# A helical minibinder against an AsnC family transcriptional regulator

A methionine, with its long, flexible, sulfur-bearing side chain, marks the site considered here on the target, a transcriptional regulator of the AsnC family. Its helix mixes hydrophobic and acidic residues and lies beside largely hydrophobic strands. All structures and binding outcomes below come from computation, not measurement.

Target sequence: MHELWQHPKSNELMAATGQIDGSFPTAQMKPKQITLDRLDWRILEALQCNARISNTELGKQIGLSQPAVTARIKRLEEQGVIEGYAARINPGLVGRGIAAIVRVRTTHAQIKHCLSAFEAMPEIIEAHRITGEDCFMVRIVVEDMTQLEVAIDTLARFGPVTTAVVLASYPPKAIRGSSL

Starting binder sequence: DREARRQLQKDLREVSEDRYEDVKAIVDKHANSPNTPEDRAERRRRAREADEKYKEGREAAEEKYQRNQ

The predicted pose of the binder on its target:
Amino acid sequence: MHELWQHPKSNELMAATGQIDGSFPTAQMKPKQITLDRLDWRILEALQCNARISNTELGKQIGLSQPAVTARIKRLEEQGVIEGYAARINPGLVGRGIAAIVRVRTTHAQIKHCLSAFEAMPEIIEAHRITGEDCFMVRIVVEDMTQLEVAIDTLARFGPVTTAVVLASYPPKAIRGSSL
Amino acid sequence: DREARRQLQKDLREVSEDRYEDVKAIVDKHANSPNTPEDRAERRRRAREADEKYKEGREAAEEKYQRNQ
Repeated sequence: MHELWQHPKSNELMAATGQIDGSFPTAQMKPKQITLDRLDWRILEALQCNARISNTELGKQIGLSQPAVTARIKRLEEQGVIEGYAARINPGLVGRGIAAIVRVRTTHAQIKHCLSAFEAMPEIIEAHRITGEDCFMVRIVVEDMTQLEVAIDTLARFGPVTTAVVLASYPPKAIRGSSL
Repeated sequence: DREARRQLQKDLREVSEDRYEDVKAIVDKHANSPNTPEDRAERRRRAREADEKYKEGREAAEEKYQRNQ
């Protein structure tokens, strides 16, 4: 299994901001654990399934008034538990018929140059710094193989690359409460 | 008609599968290889050939569909 089906939310949020690898927005969010009750978790699970659900309908599902749902959602947003909202797009239906996952082994000195390159490459829709040999992992969507080759060649300037073509993507899963 | 559309969908699926095999072959052959000028030129040539083959396959499937209308 060589696909990134375990990171659906992180992928979309990182790609959507375009400045994810900059320290400013993410450094302002202090990731101290937030205490969440059962109703908070039910709200989070529902929104991960369908963020367009109305607060009235969500309230009916979980047993809260619309104002109570609205207040909880606002708090979850202010606390940074909800990082944002975005549409998920099927890349193939918008002409991005080739997807690949590329690992770039680089050096510590090259990290900032890699991040600048990622920001300049709109075909990169997800980027992570991962353990093992100073590695970045990026997800690329492009229209054709020529564009993929150009993207790979660009990234190879920072060090050895390993490319895996995505044969299939599976539905993302929600983060759920761990009351167990 | 429905039979022609079913054949079109089958043909397009085959074209897409062939494309993925071509992409995989190019990536596997050249992944982790030395990035010499010859290797880069060969990758670019094979990429262009794969893209043209894909385009031609789709056009052929659509022409076949039009003939069967």

The binder has 69 residues, so every higher residue number belongs to the target. Each mutant is made from the running best, initially the starting design, and its changes are discarded unless stated otherwise.

## The binder's helices and connecting loop

If p.Asn35Lys is engineered into the binder, the target is predicted to find it an essentially unchanged partner. The change adds a positive charge to the loop between the helices, but neither version can be placed reliably on the target.

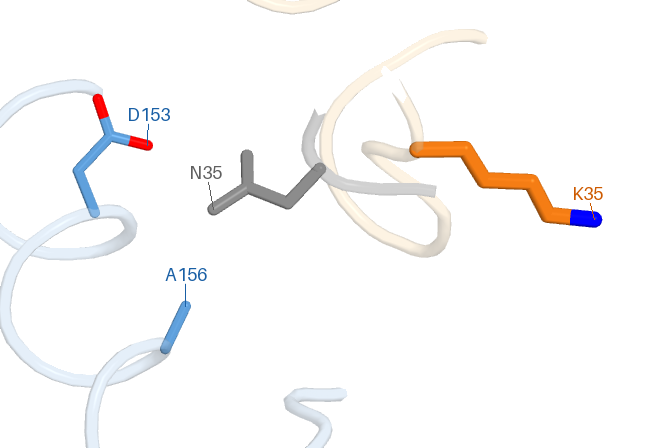
The p.Asn35Lys change with target Asp153 and Ala156; in close-ups, the old side chain is gray, the new one orange and target residues blue. Here and below, any dashes link polar atoms that lie close in one sampled model; only those that persist from model to model count as bonds in the text.

Consider p.Arg44Tyr/p.Ala47Ile. Relative to the running best, predicted affinity is lowered. The binder's second helix loses a charge and gains hydrophobic bulk, but there is no dependable binding geometry to explain the result.

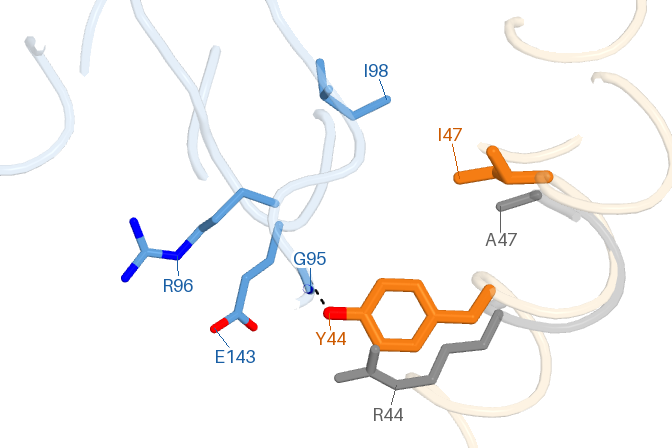
The p.Arg44Tyr/p.Ala47Ile changes, with the old binder superposed on the new pose, beside target Gly95, Arg96, Ile98 and Glu143.

Here p.Lys24Ser is examined. Modelled binding is enhanced, and the change is kept. The binder now adopts a defined position, although Ser24, on its first helix, makes no persistent target contact. Removing a long, charged side chain may let that helix settle against the target.

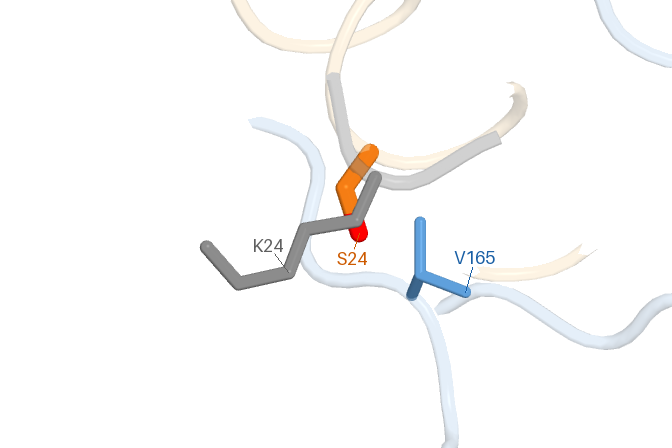
The p.Lys24Ser change beside target Val165.

## Facing the target's helix and strands

Applied to this binder, p.His30Ile/p.Ala47Tyr yields a much looser predicted complex, with no reliable placement. Beforehand, His30 rests against target Ile152 and Asp153, hydrogen-bonding to the latter, while Ala47 meets target Met145. Isoleucine cannot form that bond and tyrosine may crowd the methionine, so either change could be responsible.

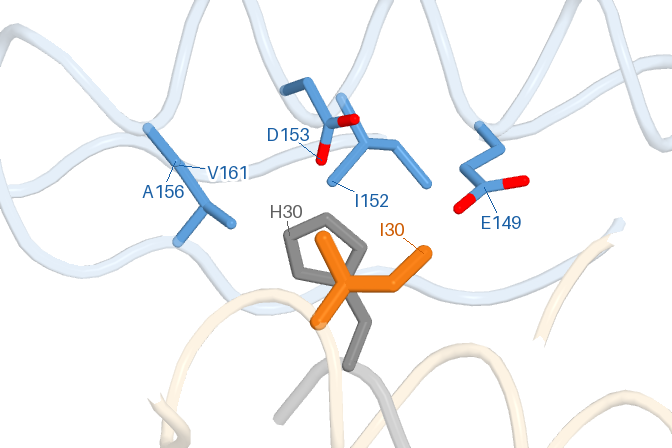
The p.His30Ile change with target Glu149, Ile152 and Asp153.

When it comes to p.Arg43Glu/p.Ala47Met, computed binding gets worse, and the binder's position becomes uncertain. Arg43 of the running best forms salt bridges with target Glu149 and Asp153, which would probably repel a glutamate. The larger residue at position 47, against target Met145, may also contribute.

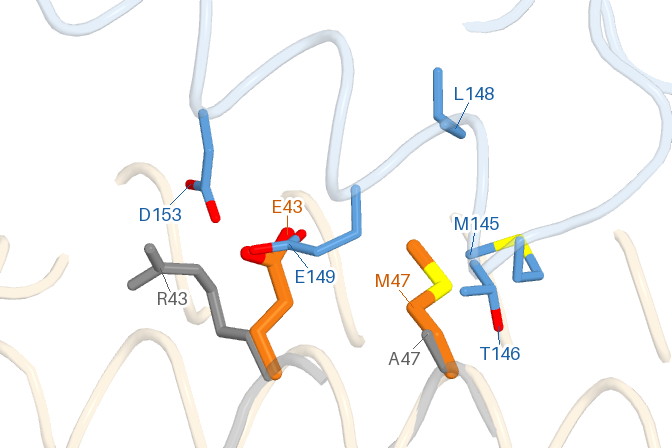
The p.Arg43Glu/p.Ala47Met mutant superposed on the earlier pose, with target Met145, Glu149 and Asp153.

Assuming the binder acquires p.Tyr20Phe, the complex is expected to be about as stable as before. Tyr20, on the first helix, lies against target Leu167; phenylalanine keeps that contact and also reaches Val165. The hydroxyl appears dispensable at this stage, but removing it offers no clear advantage, and tyrosine stays.

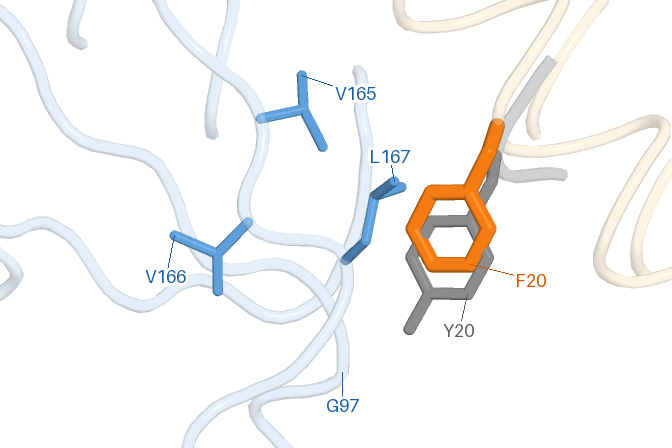
The p.Tyr20Phe change with target Val165 and Leu167.

If p.Val23Ala is introduced, the target is predicted to find the binder a tighter partner, and the change is carried forward. Alanine touches target Met145 and Val165, just as valine does. Elsewhere, binder Arg19 gains contact with Met145 and Arg44 forms a salt bridge with Glu149, suggesting that the smaller side chain lets both helices sit closer.

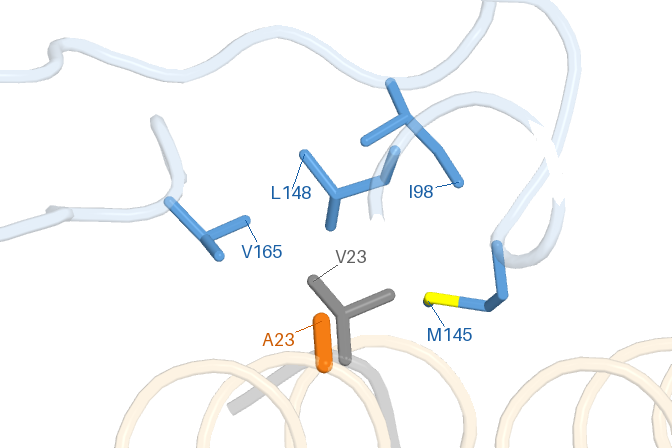
The p.Val23Ala change with target Met145, Leu148 and Val165.

Consider p.Arg43Tyr. Predicted affinity is sharply lowered, and no clear binding mode remains. A neutral aromatic ring cannot reproduce the salt bridges to target Glu149 and Asp153. Because this change is made alone, it points directly to the importance of Arg43, probably through its charge and reach.

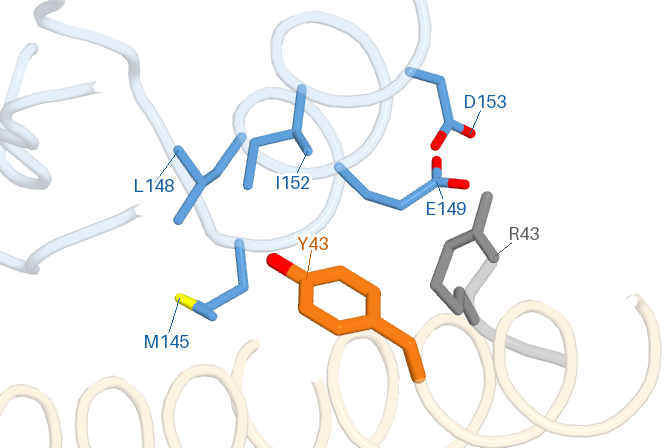
The p.Arg43Tyr change with target Glu149, Ile152 and Asp153.

Here p.Ala50Arg is examined. Modelled binding is greatly diminished, and the binder loses its defined position. Ala50, on the second helix, sits against target Met145, where a long, charged side chain plausibly finds neither room nor suitable chemistry.

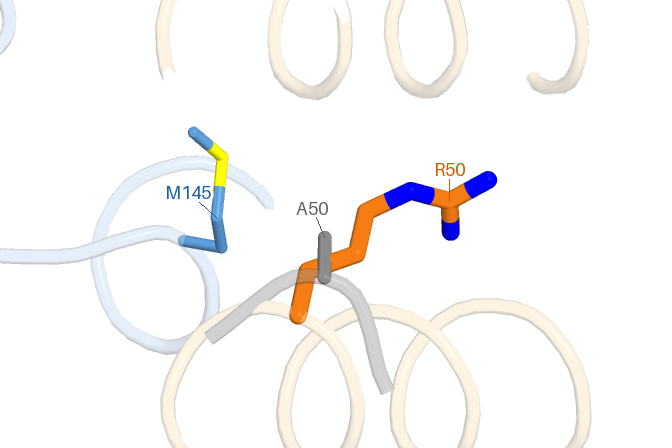
The p.Ala50Arg change beside target Met145.

The pair p.Arg19Asn/p.Ile26Lys is predicted to yield a far looser binder, of uncertain orientation. In the running best, Arg19 lies along target Ile98 and Met145 and hydrogen-bonds to the Glu143 backbone, while Ile26 also touches Met145. Asparagine may be too short for that bond, and lysine would bring charge to a hydrophobic contact; their effects cannot be separated.

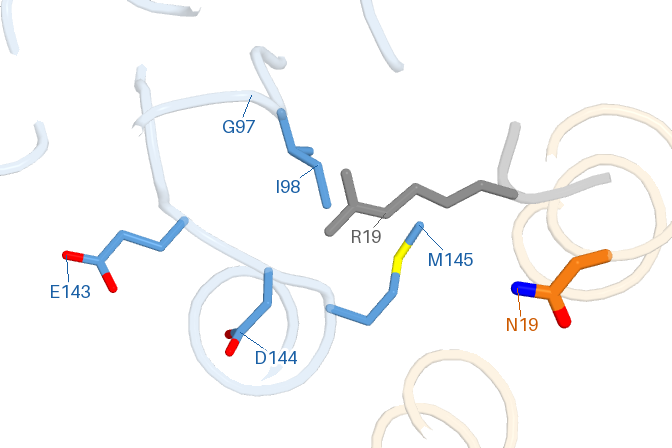
The p.Arg19Asn change, with the mutant superposed on the earlier pose, beside target Ile98, Glu143 and Met145.

## The interface margins and binder position 30

As for p.Glu56Arg, computed binding stays about where it was. Neither side chain at this second-helix position engages the target consistently, which probably explains why even a charge reversal is tolerated.

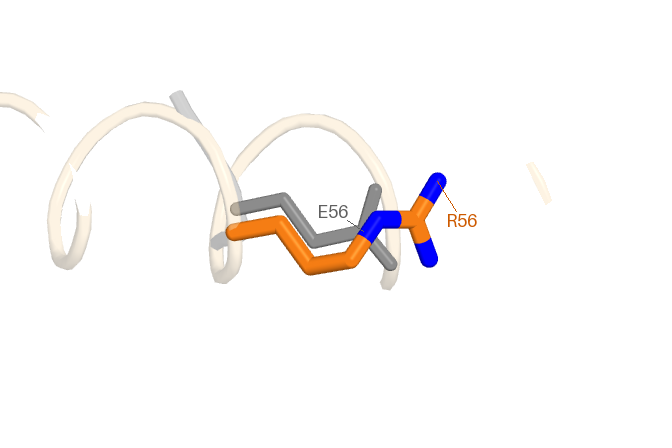
The p.Glu56Arg change, with no target residue near enough to draw.

Assuming the binder acquires p.Ala31Val/p.Arg40Lys/p.Ala47Gly, the complex is expected to be less stable, and its geometry becomes doubtful. Ala31 has no regular target partner, whereas Arg40 forms a salt bridge with target Asp153 and Ala47 touches Met145. Lysine retains the charge but has less reach, and glycine removes a methyl group and tends to destabilize helices. No single change can be blamed.

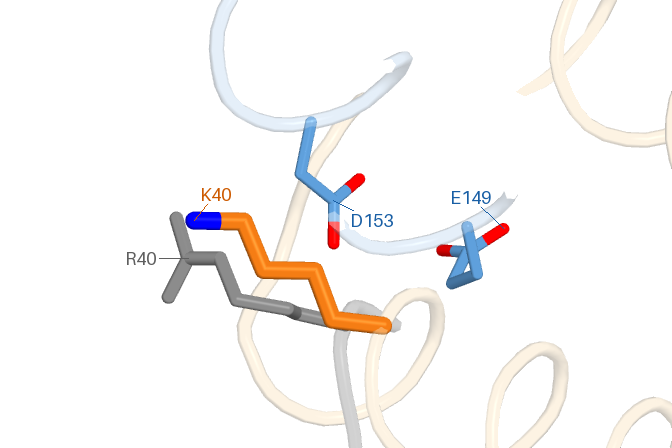
The p.Arg40Lys change with target Glu149 and Asp153.

If p.Asp1Asn/p.Lys29Ser/p.His30Trp is engineered in, the target is predicted to find a tighter partner, and all three changes are kept. Positions 1 and 29 make no lasting target contact before or after. His30 by now touches only target Ile152, whereas tryptophan spreads across Met145, Leu148 and Glu149, making its broad ring the likeliest contributor. Binder Tyr20 also gains a hydrogen bond to the Gly97 backbone, while Arg19 and Ala50 leave Met145 and Arg44 leaves Val150.

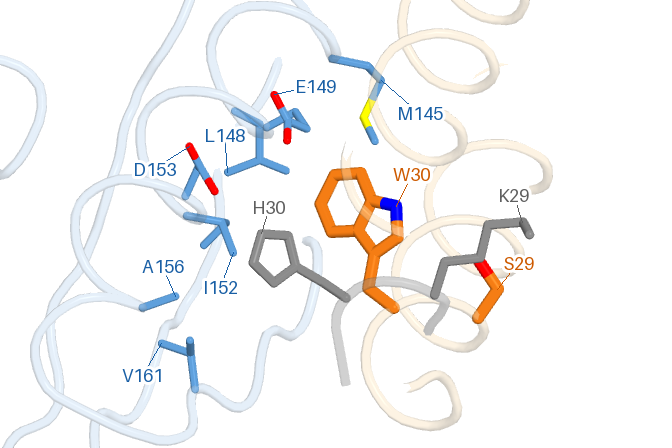
The p.Lys29Ser/p.His30Trp changes with target Met145, Leu148, Glu149 and Ile152.

Consider p.Trp30Asn. Relative to the running best, modelled affinity is lowered. The small, polar asparagine reaches only target Ile152, and the accompanying shifts at binder Arg19, Tyr20, Arg44 and Ala50 are reversed. This supports the inference that tryptophan both supplies useful surface and influences how the binder sits.

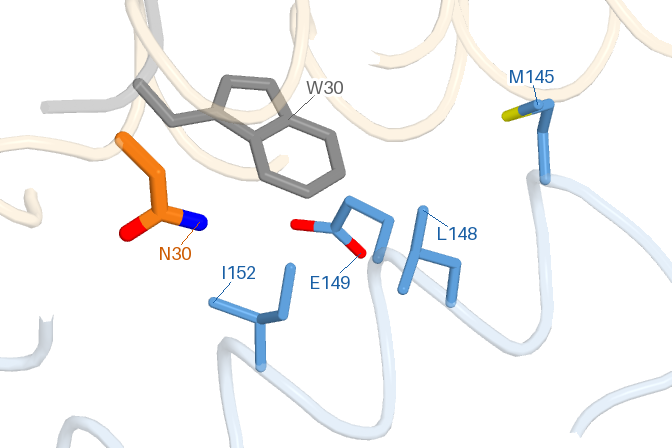
The p.Trp30Asn change with target Met145, Leu148, Glu149 and Ile152.

## Along the target's strands and adjoining loops

Here p.Gln9Lys/p.Tyr20Leu is examined. Predicted binding is enhanced, and both changes join the running best. Neither residue at position 9 holds a target contact. Leu20 trades the tyrosine's hydrogen bond to target Gly97 for hydrophobic contact with Leu167, and binder Trp30 additionally reaches Ile152. An aliphatic side chain may fit this loop better, although a contribution from Lys9 is not excluded.

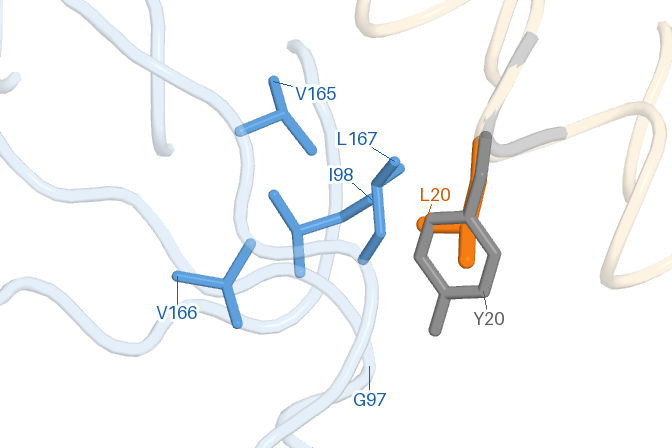
The p.Tyr20Leu change with target Gly97, Val165 and Leu167.

Applied together, p.Val27Ala/p.Pro34Gly/p.Arg46Glu yield a tighter predicted binder and are retained. Val27, on the first helix, touches target Thr163 and Val165, while alanine keeps only Thr163. Positions 34 and 46 remain without persistent target contacts. The contacts alone do not explain the gain; reduced crowding, a more flexible loop or altered charge could each play a part.

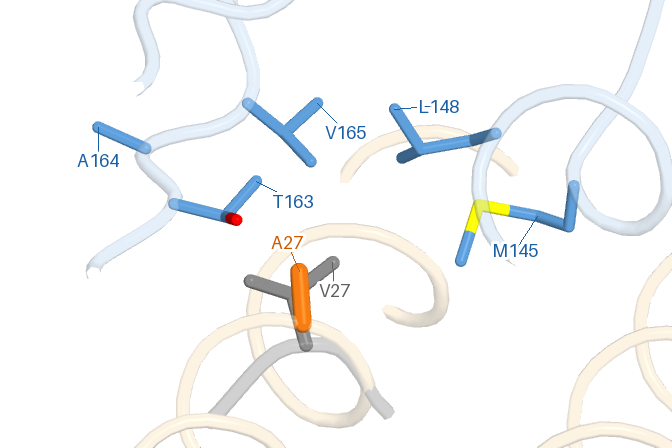
The p.Val27Ala change with target Thr163 and Val165.

When it comes to p.Ala27Leu/p.Arg40Ala/p.Ala47Leu, computed binding gets much worse, and the binder can no longer be placed with confidence. Leucines replace the alanines facing target Thr163 and Met145, and the arginine that pairs with Asp153 is removed. Crowding and the missing salt bridge are both plausible causes.

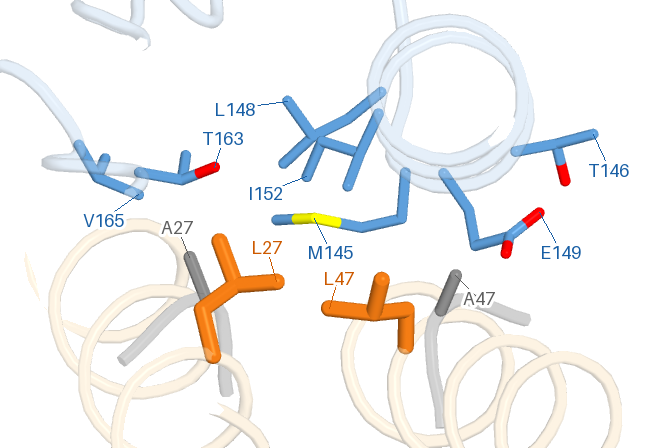
The p.Ala27Leu/p.Ala47Leu changes with target Met145, Leu148, Thr163 and Val165.

## The interface as a whole

The best design overall carries p.Asp1Asn/p.Gln9Lys/p.Tyr20Leu/p.Val23Ala/p.Lys24Ser/p.Val27Ala/p.Lys29Ser/p.His30Trp/p.Pro34Gly/p.Arg46Glu. It is predicted to bind far better than the starting design, through a confidently modelled interface.

Final binder sequence: NREARRQLKKDLREVSEDRLEDASAIADSWANSGNTPEDRAERRREAREADEKYKEGREAAEEKYQRNQ

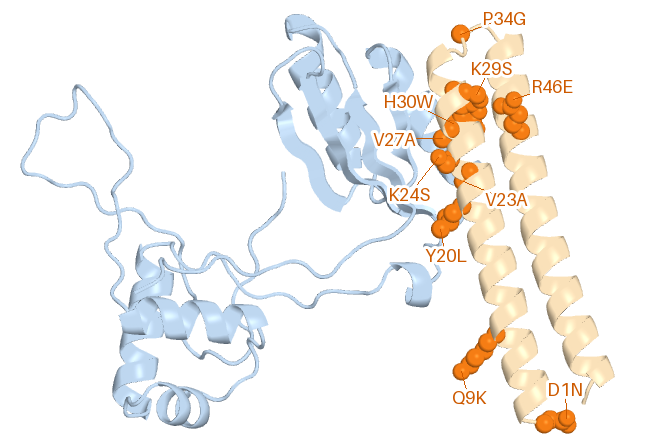
The final complex, with the target pale blue, the binder pale orange and side chains that differ from the start as orange spheres.

The predictions favor a binder that surrounds target Met145 with nonpolar side chains: small Ala23 and Ala47, branched Ile26, and broad Trp30, which also covers Leu148, Glu149 and Ile152. Along the strands and loops, binder Ala23 meets Val165, Ala27 meets Thr163 and Leu20 meets Leu167, while Arg19 contacts Ile98 and the Glu143 backbone. Binder Asp51, which is never varied, hydrogen-bonds to target Thr146 and the Met145 backbone, despite lying near the like-charged Asp144.

Opposite target Glu149 and Asp153, the predictions favor arginines at binder positions 40, 43 and 44, with the clearest evidence for Arg43. They disfavor removing those charges, placing lysine at 24 or arginine at 50, and shrinking Trp30 to a small polar residue. Every mutant that replaces Ala47 also fares worse, though always alongside other changes. The favored pattern is small side chains where the helices approach the target, a broad aromatic ring over its hydrophobic patch, and long positive side chains facing its acidic residues.